Designing a minibinder against ribosomal protein bL21

The starting design is a 67-residue minibinder whose two helices lie across strands and loops of its target, the large ribosomal subunit protein bL21 from the Terrabacteria group.

Target sequence: MHAIVVCGAKQYLVHENESIFVEKLAGKVGQEIQLDKVLMLDEKIGKPYLEKAKVVCVIEKHGLKSKIKLIKHISQKHHLKRYGHRQPYTKLKVVRFIHD

Starting binder sequence: PSRKELIRMLIRIVETQHKIDAEISRLEEEFYKYGSEKVLMMIMMLRMIYENLSIMRDAVLRELQSQ

Co-folded model of the target and the binder:
Amino acid sequence: MHAIVVCGAKQYLVHENESIFVEKLAGKVGQEIQLDKVLMLDEKIGKPYLEKAKVVCVIEKHGLKSKIKLIKHISQKHHLKRYGHRQPYTKLKVVRFIHD
Amino acid sequence: PSRKELIRMLIRIVETQHKIDAEISRLEEEFYKYGSEKVLMMIMMLRMIYENLSIMRDAVLRELQSQ
Repeated sequence: MHAIVVCGAKQYLVHENESIFVEKLAGKVGQEIQLDKVLMLDEKIGKPYLEKAKVVCVIEKHGLKSKIKLIKHISQKHHLKRYGHRQPYTKLKVVRFIHD
Repeated sequence: PSRKELIRMLIRIVETQHKIDAEISRLEEEFYKYGSEKVLMMIMMLRMIYENLSIMRDAVLRELQSQ
């Protein structure tokens, strides 16, 4: 069983026992959460979402990763090194699907 | 294309976007450490490919939703 779910601005193809990395979500490590923006579950397509489908996840960790901002109107190569930052993320473990 | 073909295309696009995201993340750590212009250009190219895949994904999804 697999699903495509929207979380934040991105879509994720998920299977049971698979982990995904999403933009930071509220919650404690070990907490169950439900993703409700399900575009596809197996061969069922939402219009826009499958209203009765949920993806149940457990928060495995929160972390930071490097993210580069667009550098505007700077042609000098040496100026590019200073335009990154750290972006918070949450690692989710997919534990089960809820469906009718 | 058939419904099954559209579903396979949708899955392949999303999987490819995940692989591109993982590679961008790896390159962003490398750029953060070393600031290579070559690495920055690779990131920019991958972001453009990701955006083009998003356009294709949305078109495939719209077609599936119209059936």

Helix 1 supplies most of the interface. Binder residues Leu10, Ile11, Val14 and His18 cover a patch formed by the target's His2, Ile4, Tyr12, Leu13 and Met40. Further along, binder Asp21 pairs with target Lys10, and binder Glu28, Glu29, Phe31 and Tyr32 meet the target strand from Ser66 to Ile68. Helix 2 runs back alongside, placing binder Arg57, Leu61 and Leu64 against target Gln11, Leu39 and Ile45, respectively.

All structures here are predictions, and the effect of each edit is inferred from computation rather than measured.

Trial 1. What happens when Ile11→Val shortens a side chain in the binder's first helix? Result: Predicted binding is essentially unchanged. Isoleucine rests against target His2 and Met40, while valine keeps Met40 and touches Leu13 in place of His2. Either branched hydrophobic residue seems to suit this patch, and the starting design remains the incumbent, the best design so far.

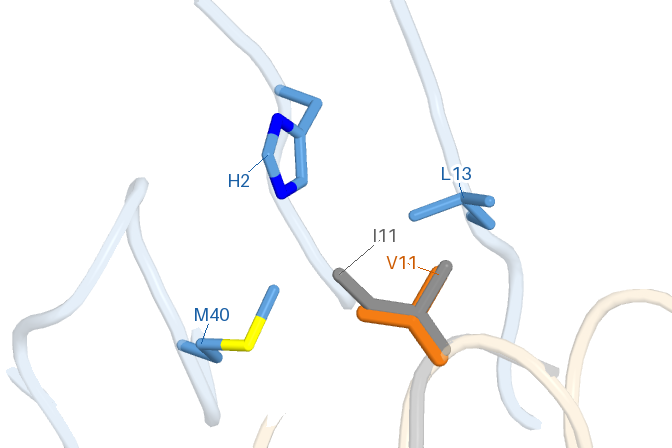
Ile11→Val is shown with the old side chain in gray, the new one in orange, and target His2, Leu13 and Met40 in blue. The close-ups each come from a single predicted structure, whose polar contacts are dashed; the text follows the consensus of the predictions, so the two can differ.

Trial 2. Does adding a hydroxyl to helix 1 with Phe31→Tyr make a difference? Result: The variant comes out level in the prediction and is not kept. Both rings lie against target Ile68, but tyrosine exchanges the contact with target Leu80 for a hydrogen bond to Arg82. The polar gain may simply offset the lost packing.

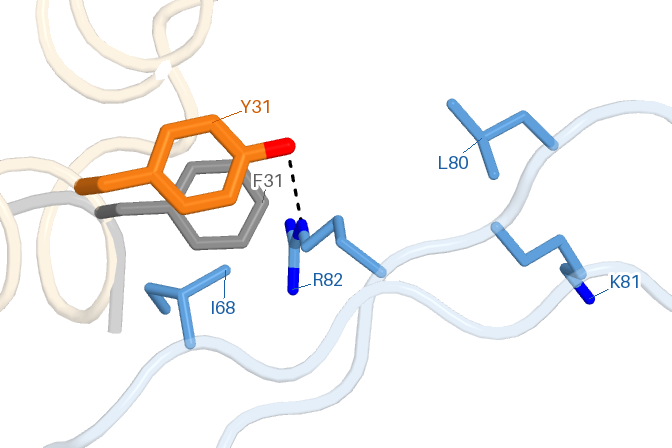
Phe31→Tyr appears with target Ile68, Leu80, Lys81 and Arg82.

Trial 3. How does the binder respond to a negative charge in helix 2, Met56→Glu? Result: Predicted affinity stays about the same, so methionine remains. Neither side chain has a lasting contact with the target, which probably explains why so different a chemistry matters so little.

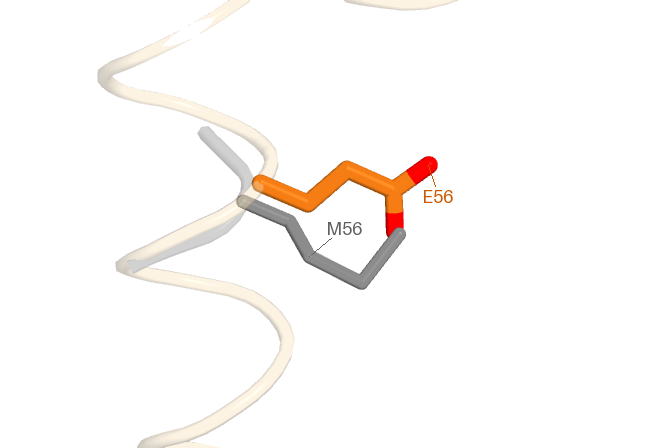
Met56→Glu is shown with no target residue near enough to draw.

Trial 4. What does an aromatic ring in helix 1, Leu10→Tyr, do? Result: This design is predicted to bind far better and becomes the incumbent. Leucine touches only target Ile4, whereas tyrosine spans Ile4 and Met40 and forms a hydrogen bond with target Gln11. Binder Val14 also gains a contact with Ile4, while binder Arg57 gives up its own hydrogen bond to Gln11. The likely advantage is that tyrosine matches a mixed surface, covering the hydrophobic side chains with its ring and reaching the polar amide with its hydroxyl.

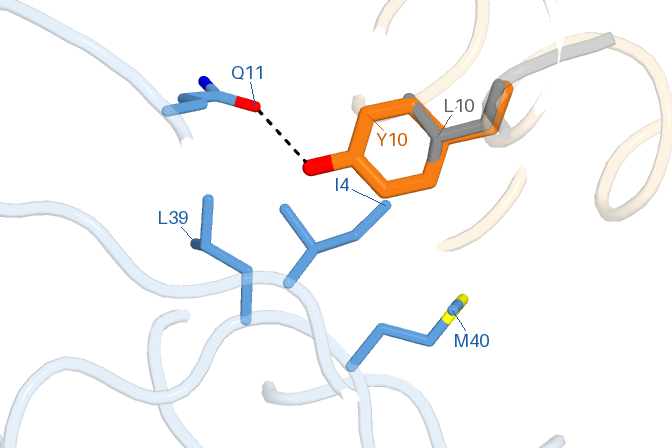
Leu10→Tyr is drawn among target Ile4, Gln11, Leu39 and Met40.

Trial 5. With Tyr10 now in the binder, how does Phe31→Tyr fare? Result: It roughly ties with the incumbent in silico, and Phe31 stays. As before, the ring holds on to target Ile68, leaves Leu80 and forms a hydrogen bond to Arg82. That target arginine also gains a salt bridge with binder Glu37 and packing from binder Leu40, so additional contacts alone do not guarantee a better prediction.

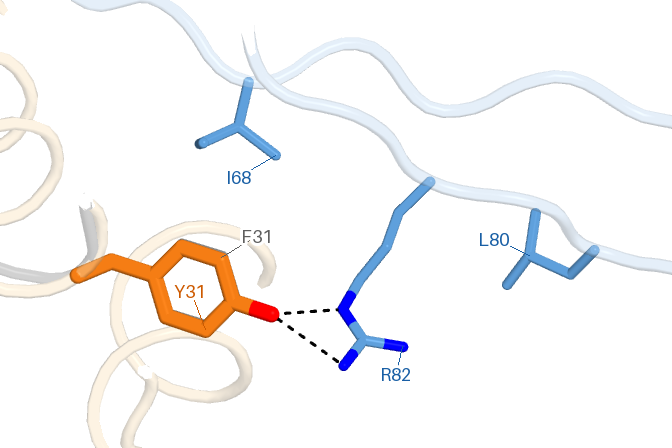
Target Ile68, Leu80 and Arg82 accompany the Phe31→Tyr edit.

Trial 6. What follows from Tyr10→Ile, which puts a branched aliphatic residue in the binder's first helix? Result: Predicted affinity decreases sharply, and the edit is dropped. Isoleucine only grazes target Ile4, with neither the Met40 contact nor the Gln11 hydrogen bond of tyrosine, and binder Val14 loses Ile4 too. Binder Ile7 picks up Met40 and binder Arg57 bonds to Gln11 again, apparently without compensating. Hydrophobic character alone seems insufficient at position 10.

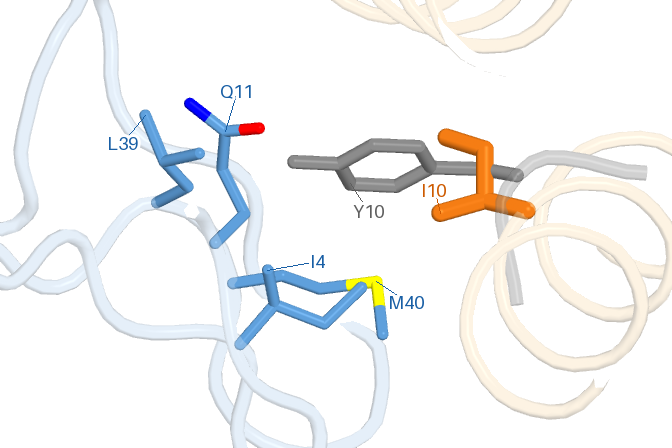
Tyr10→Ile is shown beside target Ile4, Gln11, Leu39 and Met40.

Trial 7. Does lengthening an acidic side chain in helix 1, Asp21→Glu, matter? Result: There is no appreciable change in predicted binding, and Asp21 is retained. Both residues form a salt bridge with target Lys10, and glutamate adds some packing against it. The flexible lysine can presumably meet a carboxylate at either length.

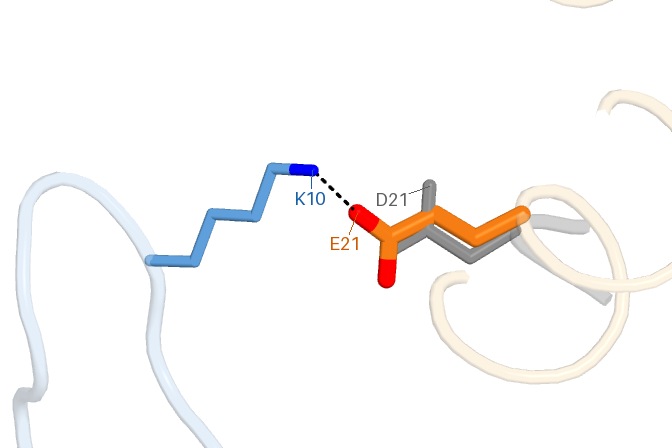
Asp21→Glu is drawn next to target Lys10.

Trial 8. How does a small polar amide, Tyr10→Asn, compare with the binder's aromatic ring? Result: It underperforms the incumbent by a wide margin in silico and is discarded. Asparagine touches target Met40 but loses the Ile4 packing and the Gln11 hydrogen bond. Binder His18 gains a bond to the Gln11 backbone, but binder Ile11, Val14 and Gln67 lose contacts with target Met40, Ile4 and Lys47, respectively. A polar group appears to be of little use here without tyrosine's reach and broad surface.

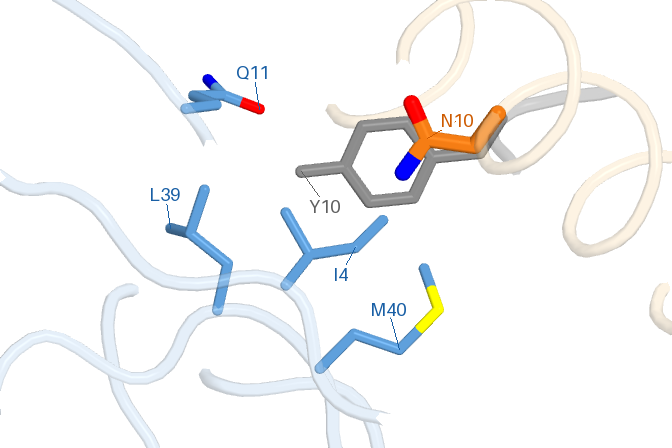
Tyr10→Asn appears among target Ile4, Gln11, Leu39 and Met40.

Trial 9. What is the effect of Leu61→His, late in helix 2? Result: The two designs are predicted to bind about equally well, so Leu61 stays. Leucine leans on target Leu39. Histidine keeps that contact, bonds to the Leu39 backbone and reaches target Ile45 and Pro48. Meanwhile, hydrogen bonds from binder Gln65 to target Gly46 and from binder Gln67 to target Lys47 disappear, which may cancel the local gains.

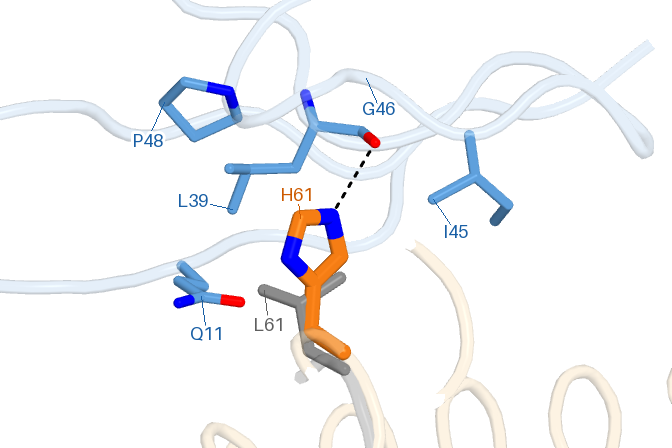
Leu61→His is shown with target Gln11, Leu39, Ile45, Gly46 and Pro48.

Trial 10. What happens when Tyr32→Gln removes a ring near the end of helix 1? Result: Predicted affinity holds steady, and the incumbent stands. Tyrosine lies against target Ser66, whereas glutamine only brushes Ser66 and Gly84, and binder Phe31 loses its contact with target Leu80. These contacts seem to contribute little.

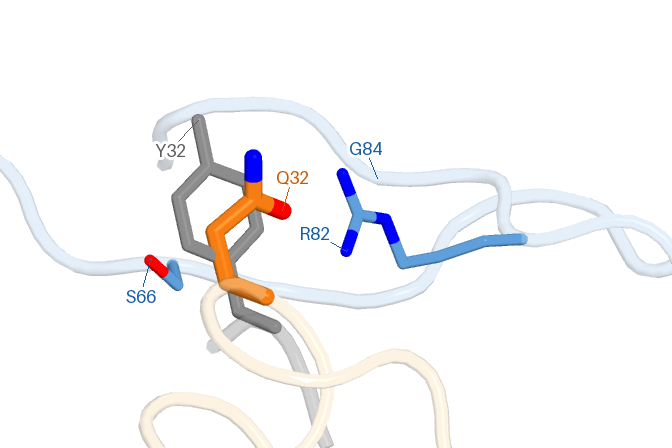
Tyr32→Gln is pictured with target Ser66, Arg82 and Gly84.

Trial 11. Does reversing a charge in helix 2 with Glu37→Lys alter the outcome? Result: The prediction puts it neither ahead nor behind, and Glu37 is kept. Neither residue engages the target consistently, so charge here probably has little bearing on the interface. Binder Leu40 gains a contact with target Leu80 to no evident benefit.

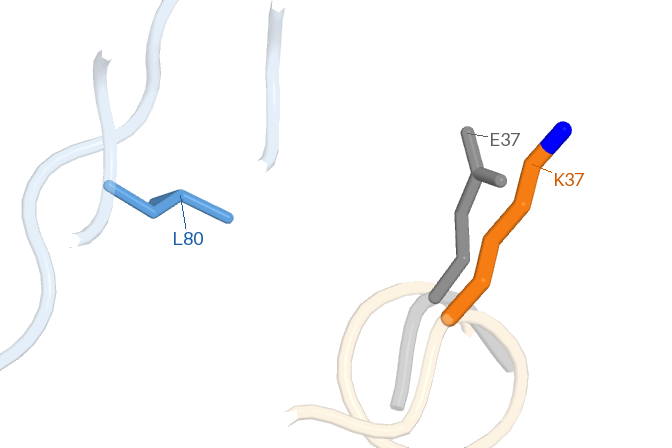
Glu37→Lys is drawn with target Leu80.

Trial 12. How does a bulkier residue near the end of helix 2, Leu64→Tyr, perform? Result: Predicted binding is greatly reduced, so the incumbent keeps leucine. Both side chains sit against target Ile45, so that contact alone does not explain the drop. Elsewhere, binder Leu61 moves from target Leu39 to Ile45, binder Arg3 loses its bond to the target's Glu43 backbone, and binder Ile11 leaves target His2. Although binder Gln65 gains a backbone bond to target Lys47, the pattern suggests that the larger ring disturbs how the neighboring ends of both helices are seated.

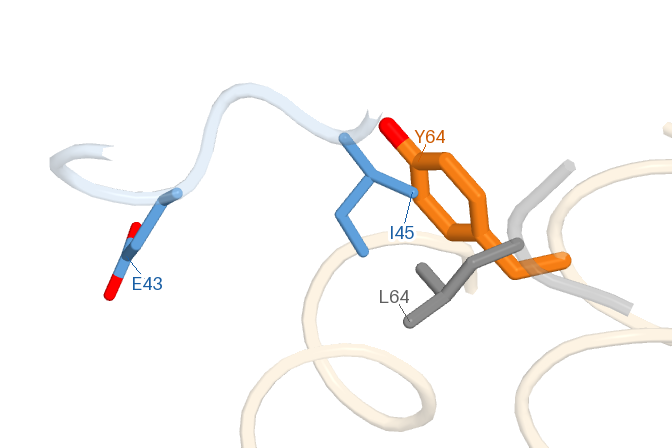
Leu64→Tyr appears beside target Glu43 and Ile45.

Trial 13. What comes of His18→Asn, in the middle of helix 1? Result: The variant outperforms the incumbent in silico and replaces it. Although His18 touches the target in the starting design, it has no stable contact in the Tyr10 design. Asparagine forms hydrogen bonds to the backbone of target Gln11 and Leu13, while binder Val14 gains packing against Gln11 and binder Asp21 against target Lys10. A short amide can both donate and accept hydrogen bonds, which plausibly suits the exposed backbone of this strand.

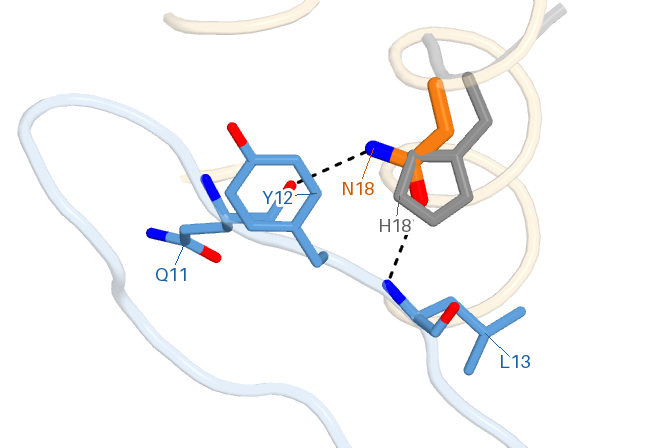
His18→Asn is shown alongside target Gln11, Tyr12 and Leu13.

Trial 14. With Asn18 carried forward, what does Tyr10→Val do to the binder? Result: It comes out behind in the prediction, and Tyr10 stays. Valine contacts target Met40 but lacks tyrosine's hold on Ile4 and Gln11. Binder Ile7 gains target Met40 and Ile45, and binder Arg57 bonds to Gln11, while binder Leu61 loses target Leu39. Like the other smaller residues at this position, valine seems unable to span the patch.

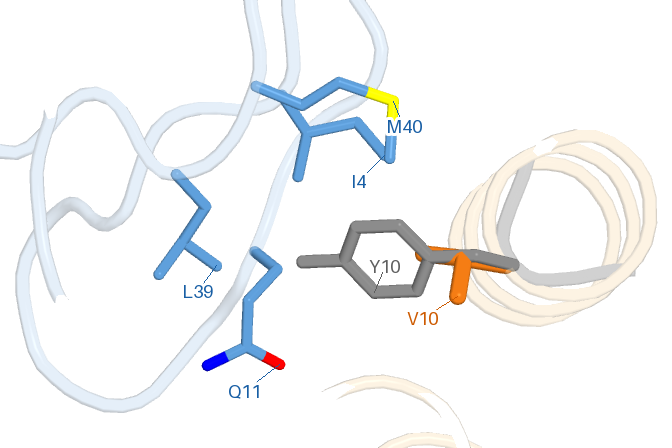
Target Ile4, Gln11, Leu39 and Met40 are drawn around Tyr10→Val.

Trial 15. Does exchanging a charge for a ring at the end of helix 1, Lys33→Tyr, have an effect? Result: Predicted binding is much the same, and the edit is not adopted. Lysine makes only glancing contact with target Arg82, and tyrosine finds no regular partner. The position appears to lie at the fringe of the interface.

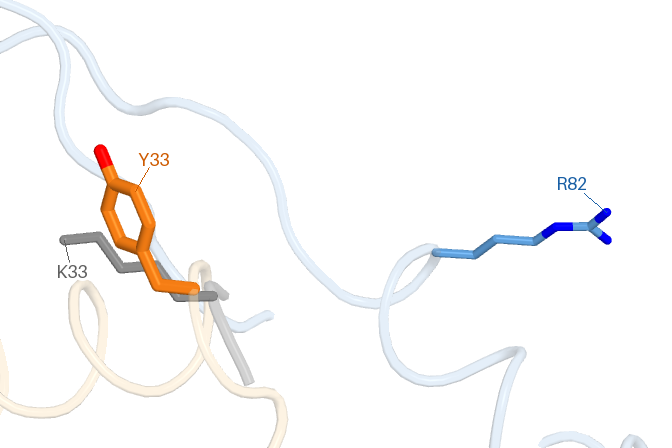
Lys33→Tyr is pictured with target Arg82.

Trial 16. What happens when Leu64→Asp places a short acid in helix 2? Result: The design is predicted to bind much worse, and the incumbent is unchanged. Aspartate scarcely reaches target Ile45, against which leucine packs. Binder Ile7 gains that contact, but binder Tyr10, Ile11 and Leu61 lose target Met40, His2 and Leu39, respectively. A carboxylate is a poor partner for a hydrocarbon side chain. Taken with the tyrosine variant, this suggests that position 64 needs both nonpolar character and moderate size.

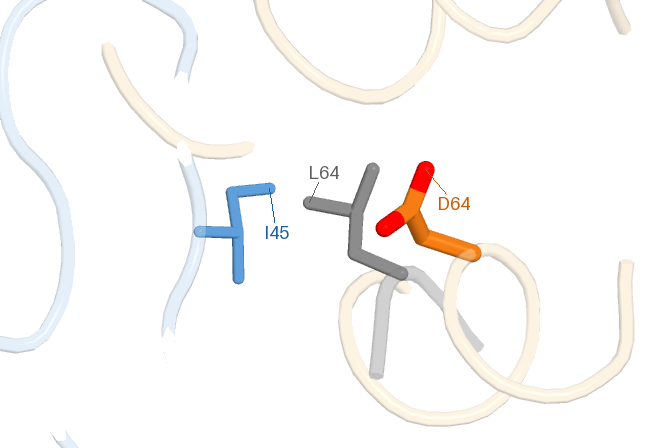
Leu64→Asp is shown next to target Ile45.

Trial 17. How does the binder fare with a shorter, neutral residue in helix 2, Arg57→Asn? Result: It performs on a par with the incumbent in silico, so Arg57 remains. Arginine packs against target Gln11, whereas asparagine forms a hydrogen bond to it. Binder Gln65 trades packing on target Lys47 for a bond to the Pro48 backbone, and binder Tyr10 loses target Met40. These exchanges appear to balance.

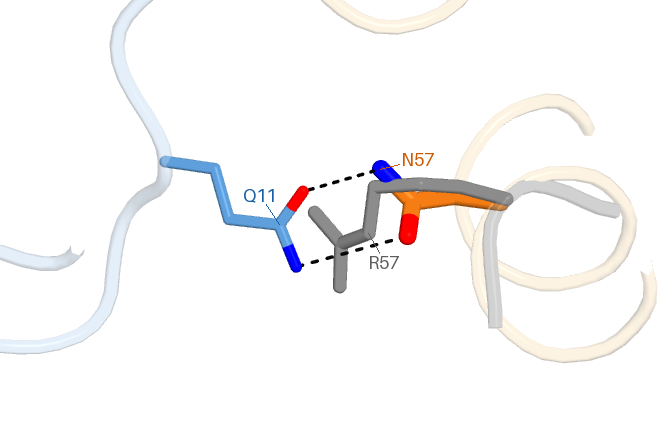
Arg57→Asn appears with target Gln11.

The best design overall is the one from trial 13. It carries Leu10→Tyr/His18→Asn, has a confidently modelled interface and is predicted to bind far better than the starting design.

Final binder sequence: PSRKELIRMYIRIVETQNKIDAEISRLEEEFYKYGSEKVLMMIMMLRMIYENLSIMRDAVLRELQSQ

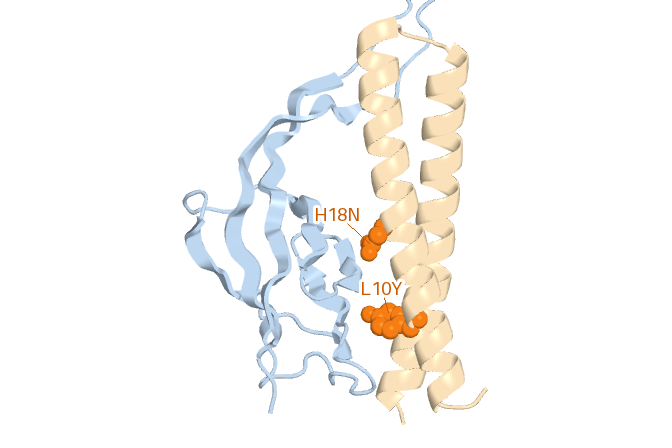
The final complex is shown with the target in pale blue, the binder in pale orange, and the side chains changed by Leu10→Tyr/His18→Asn as orange spheres.

What does this target want from a binder? The predictions favor a helix fitted closely to the target strand from Lys10 to Leu13 and to the adjoining Ile4 and Met40. At binder position 10 they favor tyrosine, which combines broad packing with a hydrogen bond to target Gln11. At position 18 they prefer asparagine, whose amide engages the strand backbone, to histidine. Between these, binder Ile11 and Val14 supply hydrophobic packing, and just beyond them an acid of either length at position 21 pairs with target Lys10. On helix 2, the predictions favor a medium-sized hydrophobic residue, Leu64, against target Ile45.

The substitutions tried at binder positions 11, 21, 31, 32, 33, 37, 56, 57 and 61 make little predicted difference, even when they add contacts. Binder Glu28, Glu29 and Arg47 bond to the target backbone at Ser66 or Ile68, but no trial tests their importance. What the predictions disfavor is a smaller residue at position 10, whether aliphatic or polar, and a bulky aromatic or short acidic residue at position 64.